# Antibody Fv mutants against a Methanomicrobia SCP2 domain-containing protein

The target is an SCP2 domain-containing protein from Methanomicrobia: METLRGLLDEIVVEAERKVEQELSGPAGAIKALFYNLLMPLVLNFQTETECYHFHFLRGGSISLQPGLHEDPDVIVRGEHAEILYLLRNRDAARFKHDEQTGKIRIIPRSFRGSQAVMKLRDLFL

Starting Fv, with heavy chain (HC) and light chain (LC) each numbered sequentially: VH: EVQLVQSGAEVKKPGSSVKVSCKASGGPFSFNLYSWVRQAPGQGLEWMGGIMLIMDIINYAQKFQGRVTITADESTSTAYMELSSLRSEDTAVYYCARRSALTEALDSWGQGTLVTVSS VL: NFMLTQPHSVSESPGKTVTISCTRSSGSITDNYVYWYQQRPGSAPTTVIYRNRHRPSGVPDRFSGSIDSSSNSASLTISGLKTEDEADYYCQSVDDSVFELVFGGGTKLTVL

The two are predicted to dock like this:
């Protein structure tokens, strides 16, 4: 799957599994409580050519839809080619460098967004 | 539905401290983000800090760092704000307010507590 | 750290439209949501606009919020002005760099 949409669809499946594992494991009831305090959460994913938004729902469901949501909690922005490279190769070190230099930007817009940013990085890499 | 009832007005001397209470009802206390906002006579609103017990979050405005202490007691559903080293310019109405989980607006406010600092 | 600057006062006649500006001093107004509060004398503030443009239940649709990135400002617009709209109005945003709420200086609206 070489398209941006296809790579993001894979990330949704992986992210739903990670959330389910976290909520089913040790201290899962407490983790579910904290997770649901931050949800629902909306993330806009923006490139110069394609845009998507994620809905992170209470209970661990995640949806991916084309276009930007009007009221995001987090914005992730970057160049299309670089995003494709990062997602295809799952290159965490390069992602970190790109974030430090501003080539990839993660912008929390809300309190929920600010609290969720660390977990959102884990979902993409 | 969430009701916030604050302690009564106080008159304080410069250099002393004041501790204002804010009793919440109508919701799970530890899950709410409570903020303290003050307003000097004829002046604007000024955020002082906030607390959310369940996430172990306490934040202070830089202006008040070192003078303000915000605490909460889950057993009594009461948040507290203590301001030390009082000066005459600390004369103000002190509000507690709840920040909505959905909108993040300050959507419920206490009645306010007038603190007068005078010699 | 940024400040939000509002005009000290505005006035307008009943039935007319008024706009109250809220200009951010550094960083972009689009980085964080803007909220608007109404405060009548002797009362605690109430929310009239949240997240730039949304109205809470019970707030009339003659209240609207907008963002202008070119002037780095938010605006509260009140159309069909009524005498009960006479109040102080505050914008508020969040400074994520220091995780604090920032209020504008407030605007006294007089309805003449």
């Amino acid at each position: 799957m070489e398209t941006l949409r296809g790579l993001l669809d894979e990330i949704v499946v992986e992210a739903e599994r990670k959330v389910e594992q976290e909520l089913s494991g040790p201290a899962g009831a407490i983790k579910a409580l904290f997770y649901n305090l931050l949800m629902p959460l909306v993330l806009n994913f923006q490139t110069e050519t394609e845009c998507y938004h994620f809905h992170f729902l209470r209970g661990g469901s995640i949806s991916l839809q084309p276009g930007l949501h009007e009221d995001p909690d987090v914005i992730v922005r970057g160049e299309h080619a670089e995003i494709l490279y990062l997602l295809r190769n799952r290159d965490a070190a390069r992602f970190k460098h790109d974030e430090q230099t501003g080539k990839i930007r993660i912008i929390p817009r809300s309190f929920r967004g600010s609290q969720a940013v660390m977990k959102l990085r884990d979902l993409f890499l | 539905e969430v009701q916030l009832v604050q302690s009564g007005a106080e008159v304080k001397k410069p250099g002393s401290s004041v501790k204002v209470s804010c009793k919440a009802s109508g919701g799970p206390f530890s899950f709410n983000l409570y903020s303290w906002v003050r307003q000097a006579p004829g002046q604007g609103l000024e955020w002082m800090g906030g607390i959310m017990l369940i996430m172990d979050i306490i934040n202070y405005a830089q202006k008040f760092q070192g003078r303000v202490t915000i605490t909460a007691d889950e057993s009594t559903s009461t948040a507290y704000m203590e301001l030390s080293s009082l000066r005459s310019e600390d004369t103000a109405v002190y509000y507690c307010a709840r920040r909505s989980a959905l909108t993040e607006a300050l959507d419920s406010w206490g009645q306010g507590t007038l603190v007068t600092v005078s010699s | 750290n940024f400040m939000l600057t509002q005009p000290h006062s505005v006035s307008e006649s009943p039935g007319k439209t008024v706009t109250i500006s809220c200009t951010r001093s550094s960083g972009s107004i689009t980085d964080n949501y803007v909220y608007w509060y109404q405060q009548r004398p002797g009362s605690a503030p109430t929310t009239v606009i949240y997240r730039n443009r949304h109205r809470p239940s019970g707030v009339p649709d003659r209240f609207s919020g907008s963002i202008d990135s070119s002037s780095n400002s938010a605006s509260l617009t009140i159309s069909g002005l009524k005498t009960e709209d006479e109040a102080d109005y505050y914008c508020q945003s969040v400074d994520d760099s220091v995780f604090e709420l920032v209020f504008g200086g407030g605007t006294k609206l007089t309805v003449l």

Every structure and effect described here comes from computational prediction, with no lab measurement.

## Target Phe111 and the acidic loop

The first mutant combines HC I57L, HC R99K and LC R53K. In the parent, HC Ile57 rests against target Phe111, HC Arg99 grazes the same residue, and LC Arg53 forms salt bridges with target Glu70 and Asp71. Together the edits have a roughly neutral influence on predicted binding, so the parent stays. Leu57 and Lys99 keep the old contacts, while Lys53 pairs only with Glu70, and HC Ile54 slips off target Leu37. Preserving hydrophobicity and charge probably keeps the effect small.

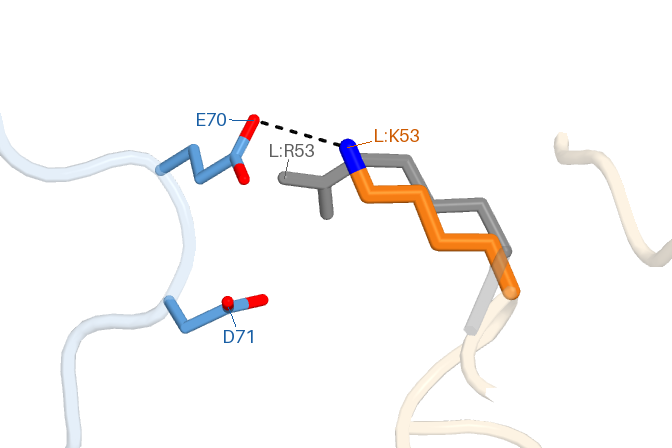
LC R53K beside target Glu70 and Asp71, with the old side chain in gray, the new one in orange and target residues in blue. In every panel, a dashed line is a polar contact in that particular model; the text goes by what most predictions agree on, which may be fewer bonds.

The next mutant carries HC L33N, LC Y33F and LC R51K. HC Leu33 lies against target Phe111. LC Tyr33 contacts target Asp71, Pro72 and Arg109 and hydrogen-bonds to the Pro72 backbone, while LC Arg51 pairs with target Asp73. Basically, these edits push predicted binding far downward, and they are dropped. No reliable complex emerges. A polar group beside Phe111, a missing hydroxyl or an altered salt bridge could each contribute.

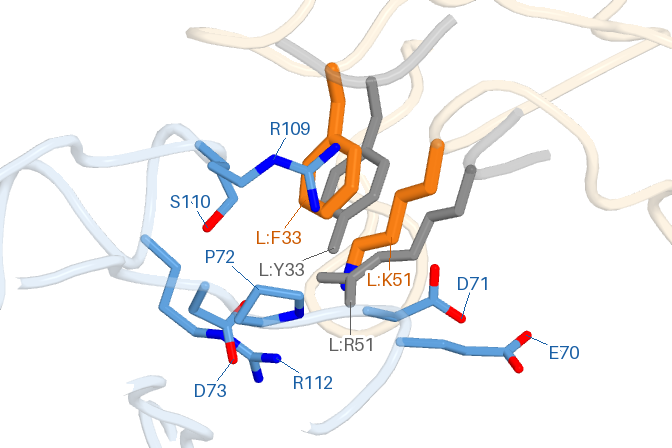
LC Y33F and LC R51K with target Glu70 to Asp73, Arg109, Ser110 and Arg112.

HC R99Y puts an aromatic ring in place of the arginine that brushes target Phe111. Predicted engagement of the target wanes sharply, and Arg99 stays. The Fv cannot be placed with confidence, which so light a contact does not explain. Since lysine is tolerated in the first mutant, CDR-H3 may need a flexible, positive side chain here to hold its shape.

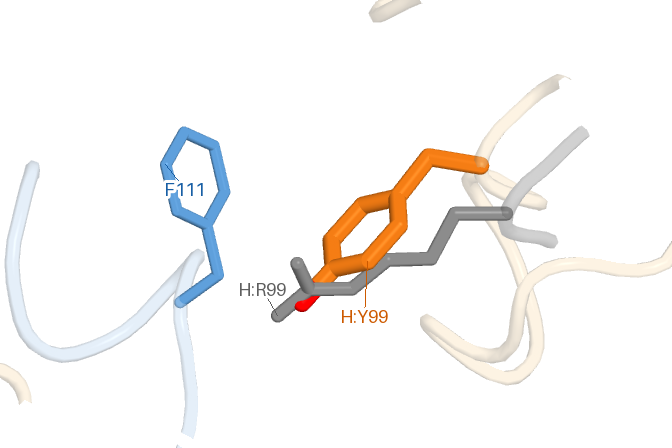
HC R99Y next to target Phe111.

HC I57V trims a carbon from the CDR-H2 isoleucine that leans on target Phe111. This mutant is predicted to bind about as strongly as the parent and is not carried forward. Valine still reaches Phe111, although HC Met55 loses contact with target Leu37. Along with the earlier leucine, this suggests that several aliphatic shapes fit here.

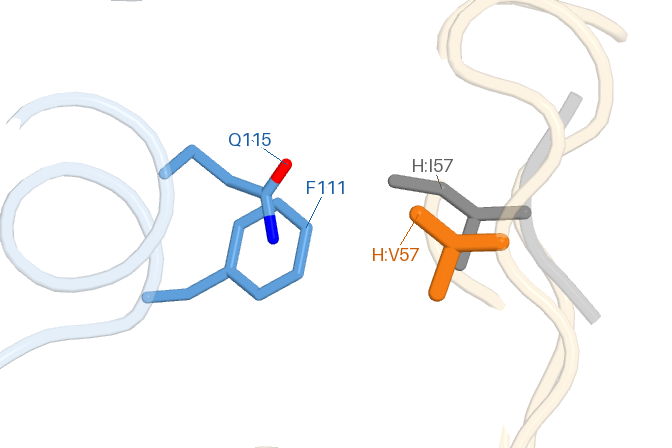
HC I57V with target Phe111 and Gln115.

## Around target Pro72, Asp73 and Arg112

LC Y33K replaces the ring that sits among target Asp71, Pro72 and Arg109. This edit within CDR-L1 strongly disfavors predicted binding and is discarded. There is no dependable structure to inspect. Lysine might seem a good partner for Asp71, but it gives up the flat packing surface of tyrosine and may be repelled by Arg109.

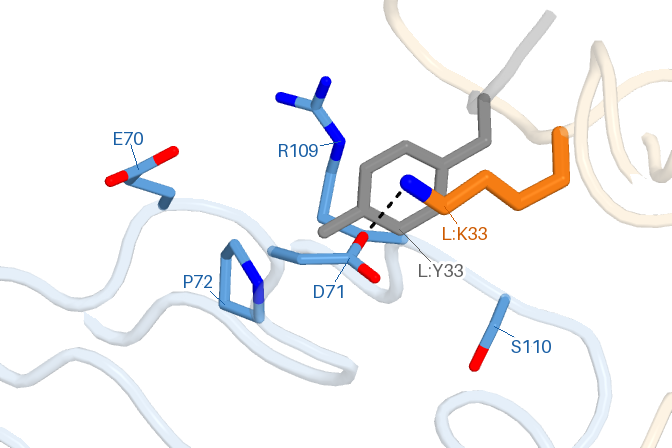
LC Y33K among target Glu70, Asp71, Pro72, Arg109 and Ser110.

HC E104D, LC T30S and LC R53K come together. HC Glu104 lies against target Ser110 and Phe111, hydrogen-bonds to the backbone of Phe111 and Arg112, and forms a salt bridge with Arg112. The LC Thr30 backbone bonds to target Arg109, and LC Arg53 pairs with target Glu70 and Asp71. The combination moves predicted binding essentially nowhere, leaving the parent in place.

Asp104 keeps the packing and the Phe111 bond but lets go of Arg112. Ser30 retains the backbone bond, which needs no particular side chain, and Lys53 again pairs only with Glu70. LC Arg51 is no longer close to the like charge of target Arg112, which may offset the losses.

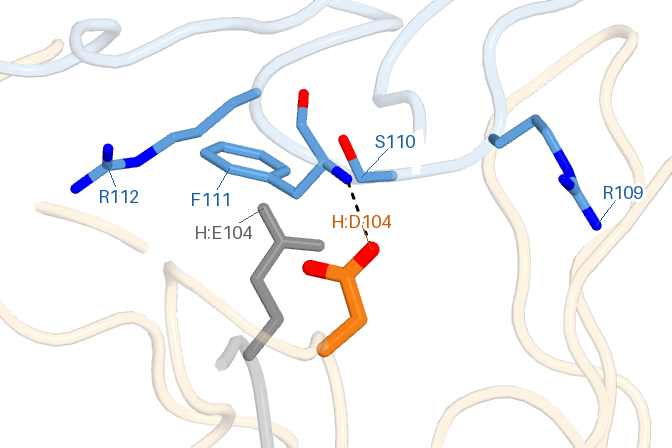
HC E104D beside target Arg109, Ser110, Phe111 and Arg112.

LC R51H changes the CDR-L2 arginine that bridges to target Asp73 while sitting near target Arg112. Modelled engagement falls steeply, so Arg51 is retained. The bound arrangement is uncertain, but histidine is shorter and mostly uncharged, and probably cannot sustain the salt bridge.

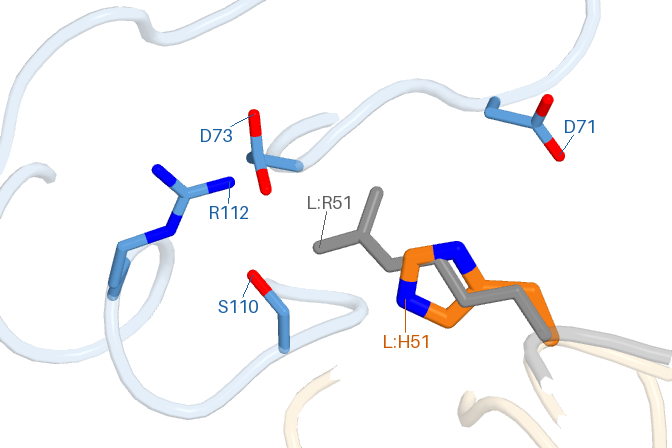
LC R51H with target Asp71, Asp73, Ser110 and Arg112.

LC R51S swaps the same partner of target Asp73 for a small polar residue. This mutant is predicted to bind far more weakly than the parent and is set aside. Again no trustworthy complex forms in the prediction. Both replacements should ease repulsion from target Arg112, so the Asp73 salt bridge appears to be worth much more than that relief.

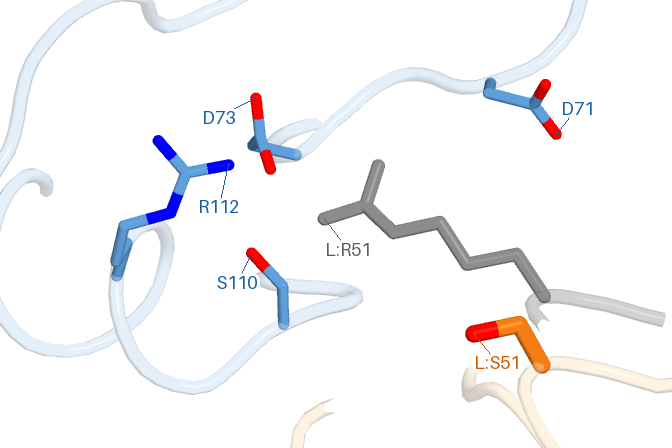
LC R51S with target Asp71, Asp73, Ser110 and Arg112.

## The CDR3 loops and target Pro108 to Ser114

LC D96Y alters a CDR-L3 aspartate that only skims target Pro108 and Ser114. The edit strongly favors predicted binding, and this mutant becomes the parent. Tyr96 lies along target Pro108, Arg109, Ser110, Phe111 and Ser114 and hydrogen-bonds to the Phe111 backbone. LC Tyr33 also gains a bond to Arg109, while HC Met55 leaves target Leu37. The ring probably fills space that aspartate leaves open where the target loop enters a helix, while still offering a polar group to the backbone.

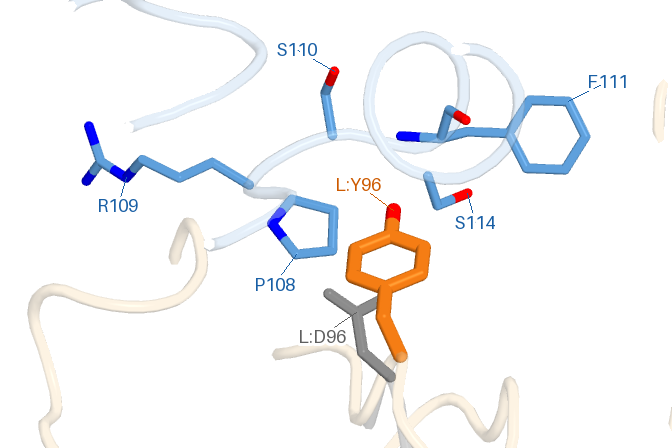
LC D96Y with target Pro108 to Phe111 and Ser114.

HC E104F replaces the glutamate that contacts target Ser110 and Phe111 and bonds to the backbone of Phe111 and Arg112. It drives predicted binding far downward and is not kept. The prediction does not settle on a bound position. Phenylalanine cannot accept backbone hydrogen bonds as a carboxylate does, and its bulk may crowd the site.

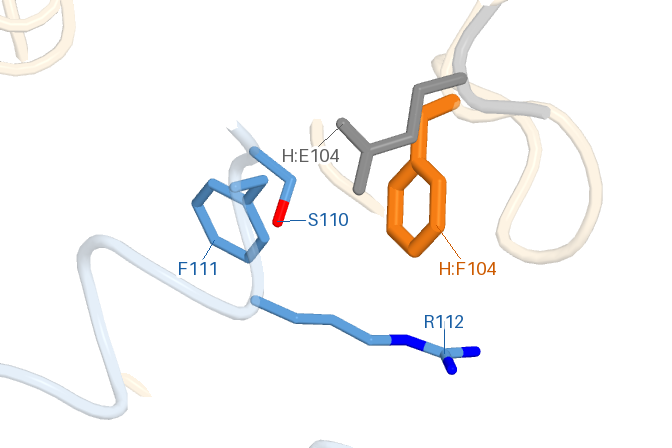
HC E104F beside target Ser110, Phe111 and Arg112.

Another mutant joins HC A101L, HC L102D and LC F99Q. The HC Ala101 backbone bonds to target Arg112, HC Leu102 just reaches that arginine, and LC Phe99 rests on target Ser114. Predicted engagement intensifies, and all three edits pass into the new parent.

Leu101 keeps the backbone bond and adds packing against target Leu37 and Phe111. Asp102 has only marginal contact with Arg112, as does Gln99 with target Ser114 and Gln115. HC Met55 regains Leu37 as HC Ile54 draws back from it. Extra hydrophobic burial and a negative charge near Arg112 are both plausible reasons, but no edit is tested alone.

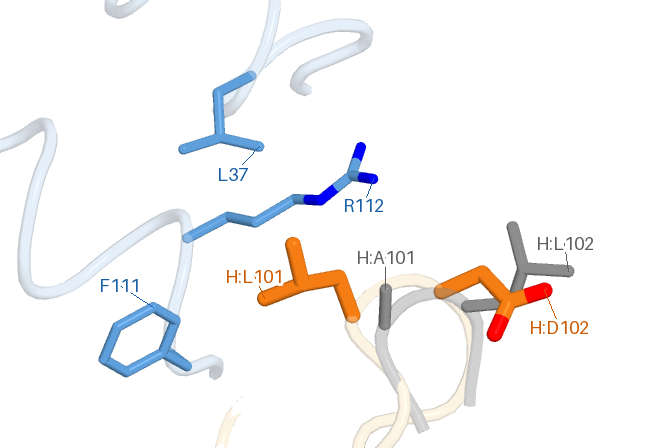
HC A101L and HC L102D with target Leu37, Phe111 and Arg112.

## The target helices and neighboring loops

HC M55L branches the CDR-H2 side chain that spans target Phe34, Leu37, Leu38 and Gln115. The mutant is expected to bind about as strongly as the parent, which keeps Met55. Leucine holds Phe34 and Leu37 and trades the other contacts for target Phe111. This helical patch seems to accept either hydrophobic shape.

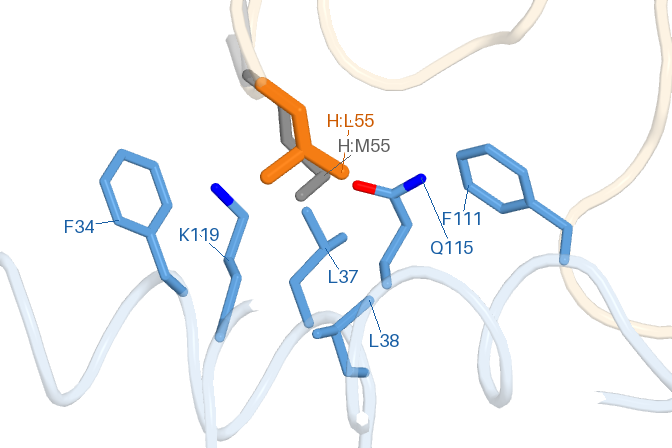
HC M55L among target Phe34, Leu37, Leu38, Phe111, Gln115 and Lys119.

HC I54W, LC Y33F and LC Y96N are made together. HC Ile54 sits at the fringe of target Leu33, Phe34 and Leu37. LC Tyr33 contacts target Asp71 and bonds to Arg109 and the Pro72 backbone, and LC Tyr96 covers target Pro108 to Phe111 and Ser114. The set strongly disfavors predicted binding and is dropped.

Trp54 meets target Ile30 and Phe34, LC Phe33 packs without hydrogen bonds, and Asn96 makes only a bond to the Pro108 backbone. LC Asp31 loses target Arg105 and Ile107, and HC Met55 loses Leu37. New salt bridges, from HC Asp102 to target Arg58 and HC Glu104 to target Arg112, evidently do not compensate. Removing Tyr96 probably contributes, given its earlier effect alone, but the share of each edit is unknown.

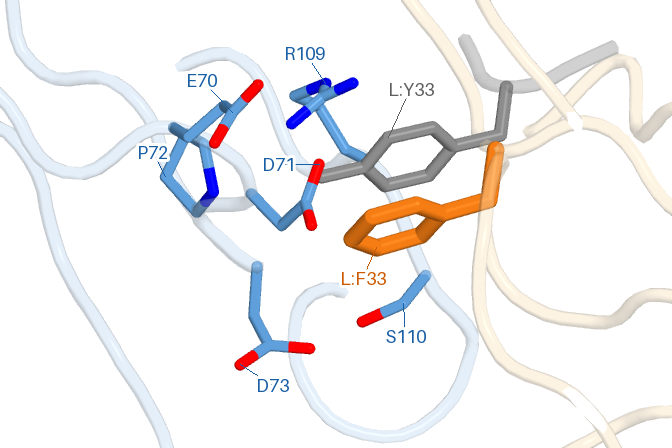
LC Y33F with target Glu70 to Asp73, Arg109 and Ser110.

LC Q99H changes a glutamine in glancing contact with target Ser114 and Gln115. Computed engagement persists about unchanged, and Gln99 stays. Histidine merely brushes Ser114, so this position is probably too peripheral for the swap to matter.

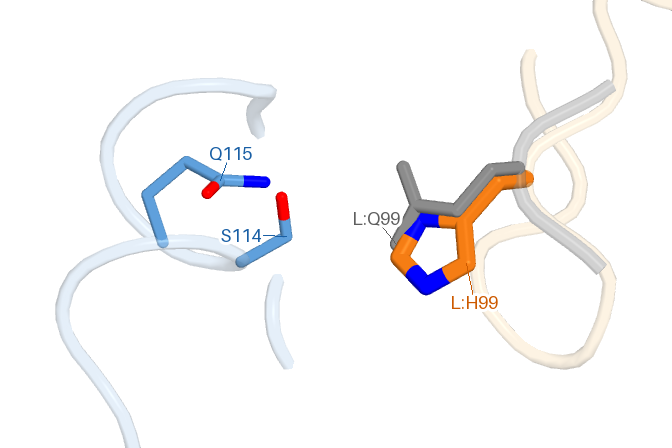
LC Q99H near target Ser114 and Gln115.

HC M55S, HC E104M and LC R53H affect separate patches. HC Met55 covers target Phe34, Leu37, Leu38 and Gln115, HC Glu104 bonds to the target backbone at Phe111 and Arg112, and LC Arg53 pairs with target Glu70 and Asp71. This mutant is predicted to bind far more weakly than the parent and goes no further. Its geometry is too uncertain to read. Each edit likely removes something different, namely hydrophobic bulk, a carboxylate and a positive charge, and their effects cannot be separated.

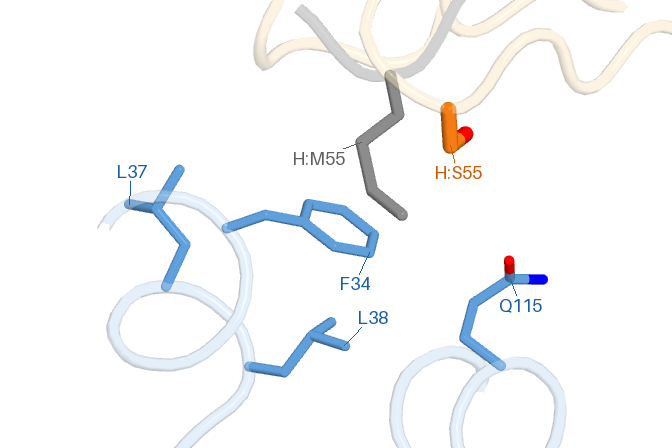
HC M55S with target Phe34, Leu37, Leu38 and Gln115.

HC E104D now appears alone. In this parent, Glu104 lies against target Ser110 and Phe111 and bonds to the backbone of Phe111 and Arg112, with the like charge of target Asp73 nearby. The edit favors predicted binding and is carried forward. Asp104 keeps the packing and the Phe111 bond, gives up the Arg112 bond, and is no longer close to Asp73. Elsewhere, HC Ile57 gains target Gln115, LC His54 settles against target Asp71, and the LC Asp31 backbone bonds to target Arg109. LC Asn32 and LC Tyr33 lose bonds to target Pro108 and Arg109, respectively.

Reduced repulsion is a plausible reason. The earlier, neutral mutant containing E104D has other edits too, and its parent has a Glu104 salt bridge to lose, which may account for the difference.

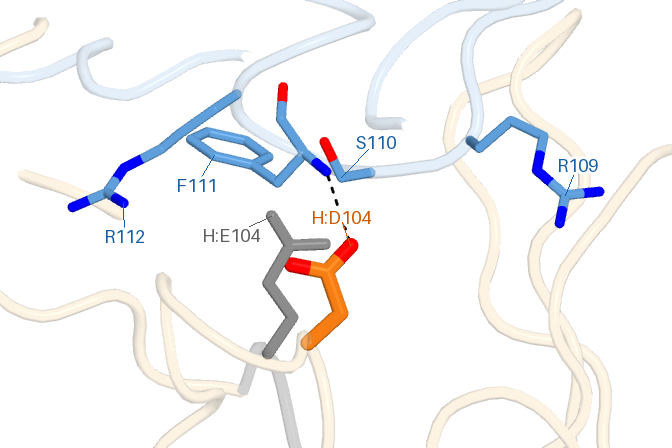
HC E104D with target Arg109 to Arg112.

## The interface as a whole

The best design of the series carries HC A101L, L102D and E104D with LC D96Y and F99Q, and is predicted to bind far better than the start, through a confidently modelled interface: VH: EVQLVQSGAEVKKPGSSVKVSCKASGGPFSFNLYSWVRQAPGQGLEWMGGIMLIMDIINYAQKFQGRVTITADESTSTAYMELSSLRSEDTAVYYCARRSLDTDALDSWGQGTLVTVSS VL: NFMLTQPHSVSESPGKTVTISCTRSSGSITDNYVYWYQQRPGSAPTTVIYRNRHRPSGVPDRFSGSIDSSSNSASLTISGLKTEDEADYYCQSVDYSVQELVFGGGTKLTVL

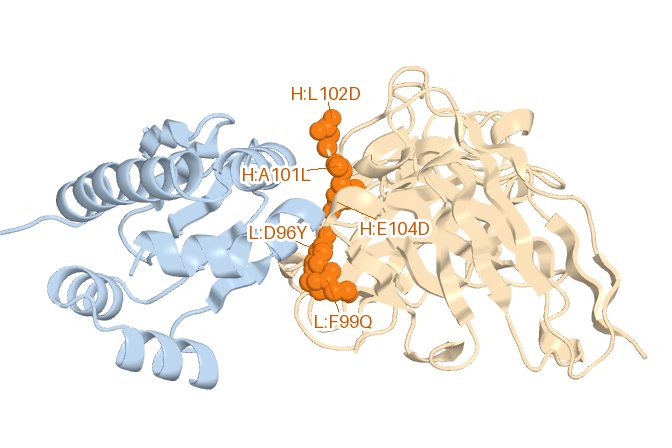
The final complex, with the target in pale blue, the Fv in pale orange and side chains that differ from the start as orange spheres.

The predictions favor close coverage of target Pro108 to Ser114, with hydrogen bonds to the Phe111 backbone. Tyrosine at LC 96 gives the clearest gain. HC 104 is best served by a carboxylate, preferably aspartate in the final setting.

Around target Phe111 and the helix bearing Leu33, Phe34, Leu37 and Leu38, the favored design presents hydrophobic side chains at HC 31, 33, 52, 55, 57 and 101. HC 55 and 57 tolerate similar nonpolar residues. HC Leu101 and HC Asp102, which pairs with target Arg112 in the final complex, are supported only as a set with LC Gln99.

At the target's acidic loop, Glu70 to Asp73, the predictions favor keeping arginine at LC 51, tyrosine at LC 33 and probably a positive residue at LC 53. They argue against short, uncharged residues at LC 51, lysine at LC 33, tyrosine at HC 99 and a hydrophobic replacement for the acid at HC 104.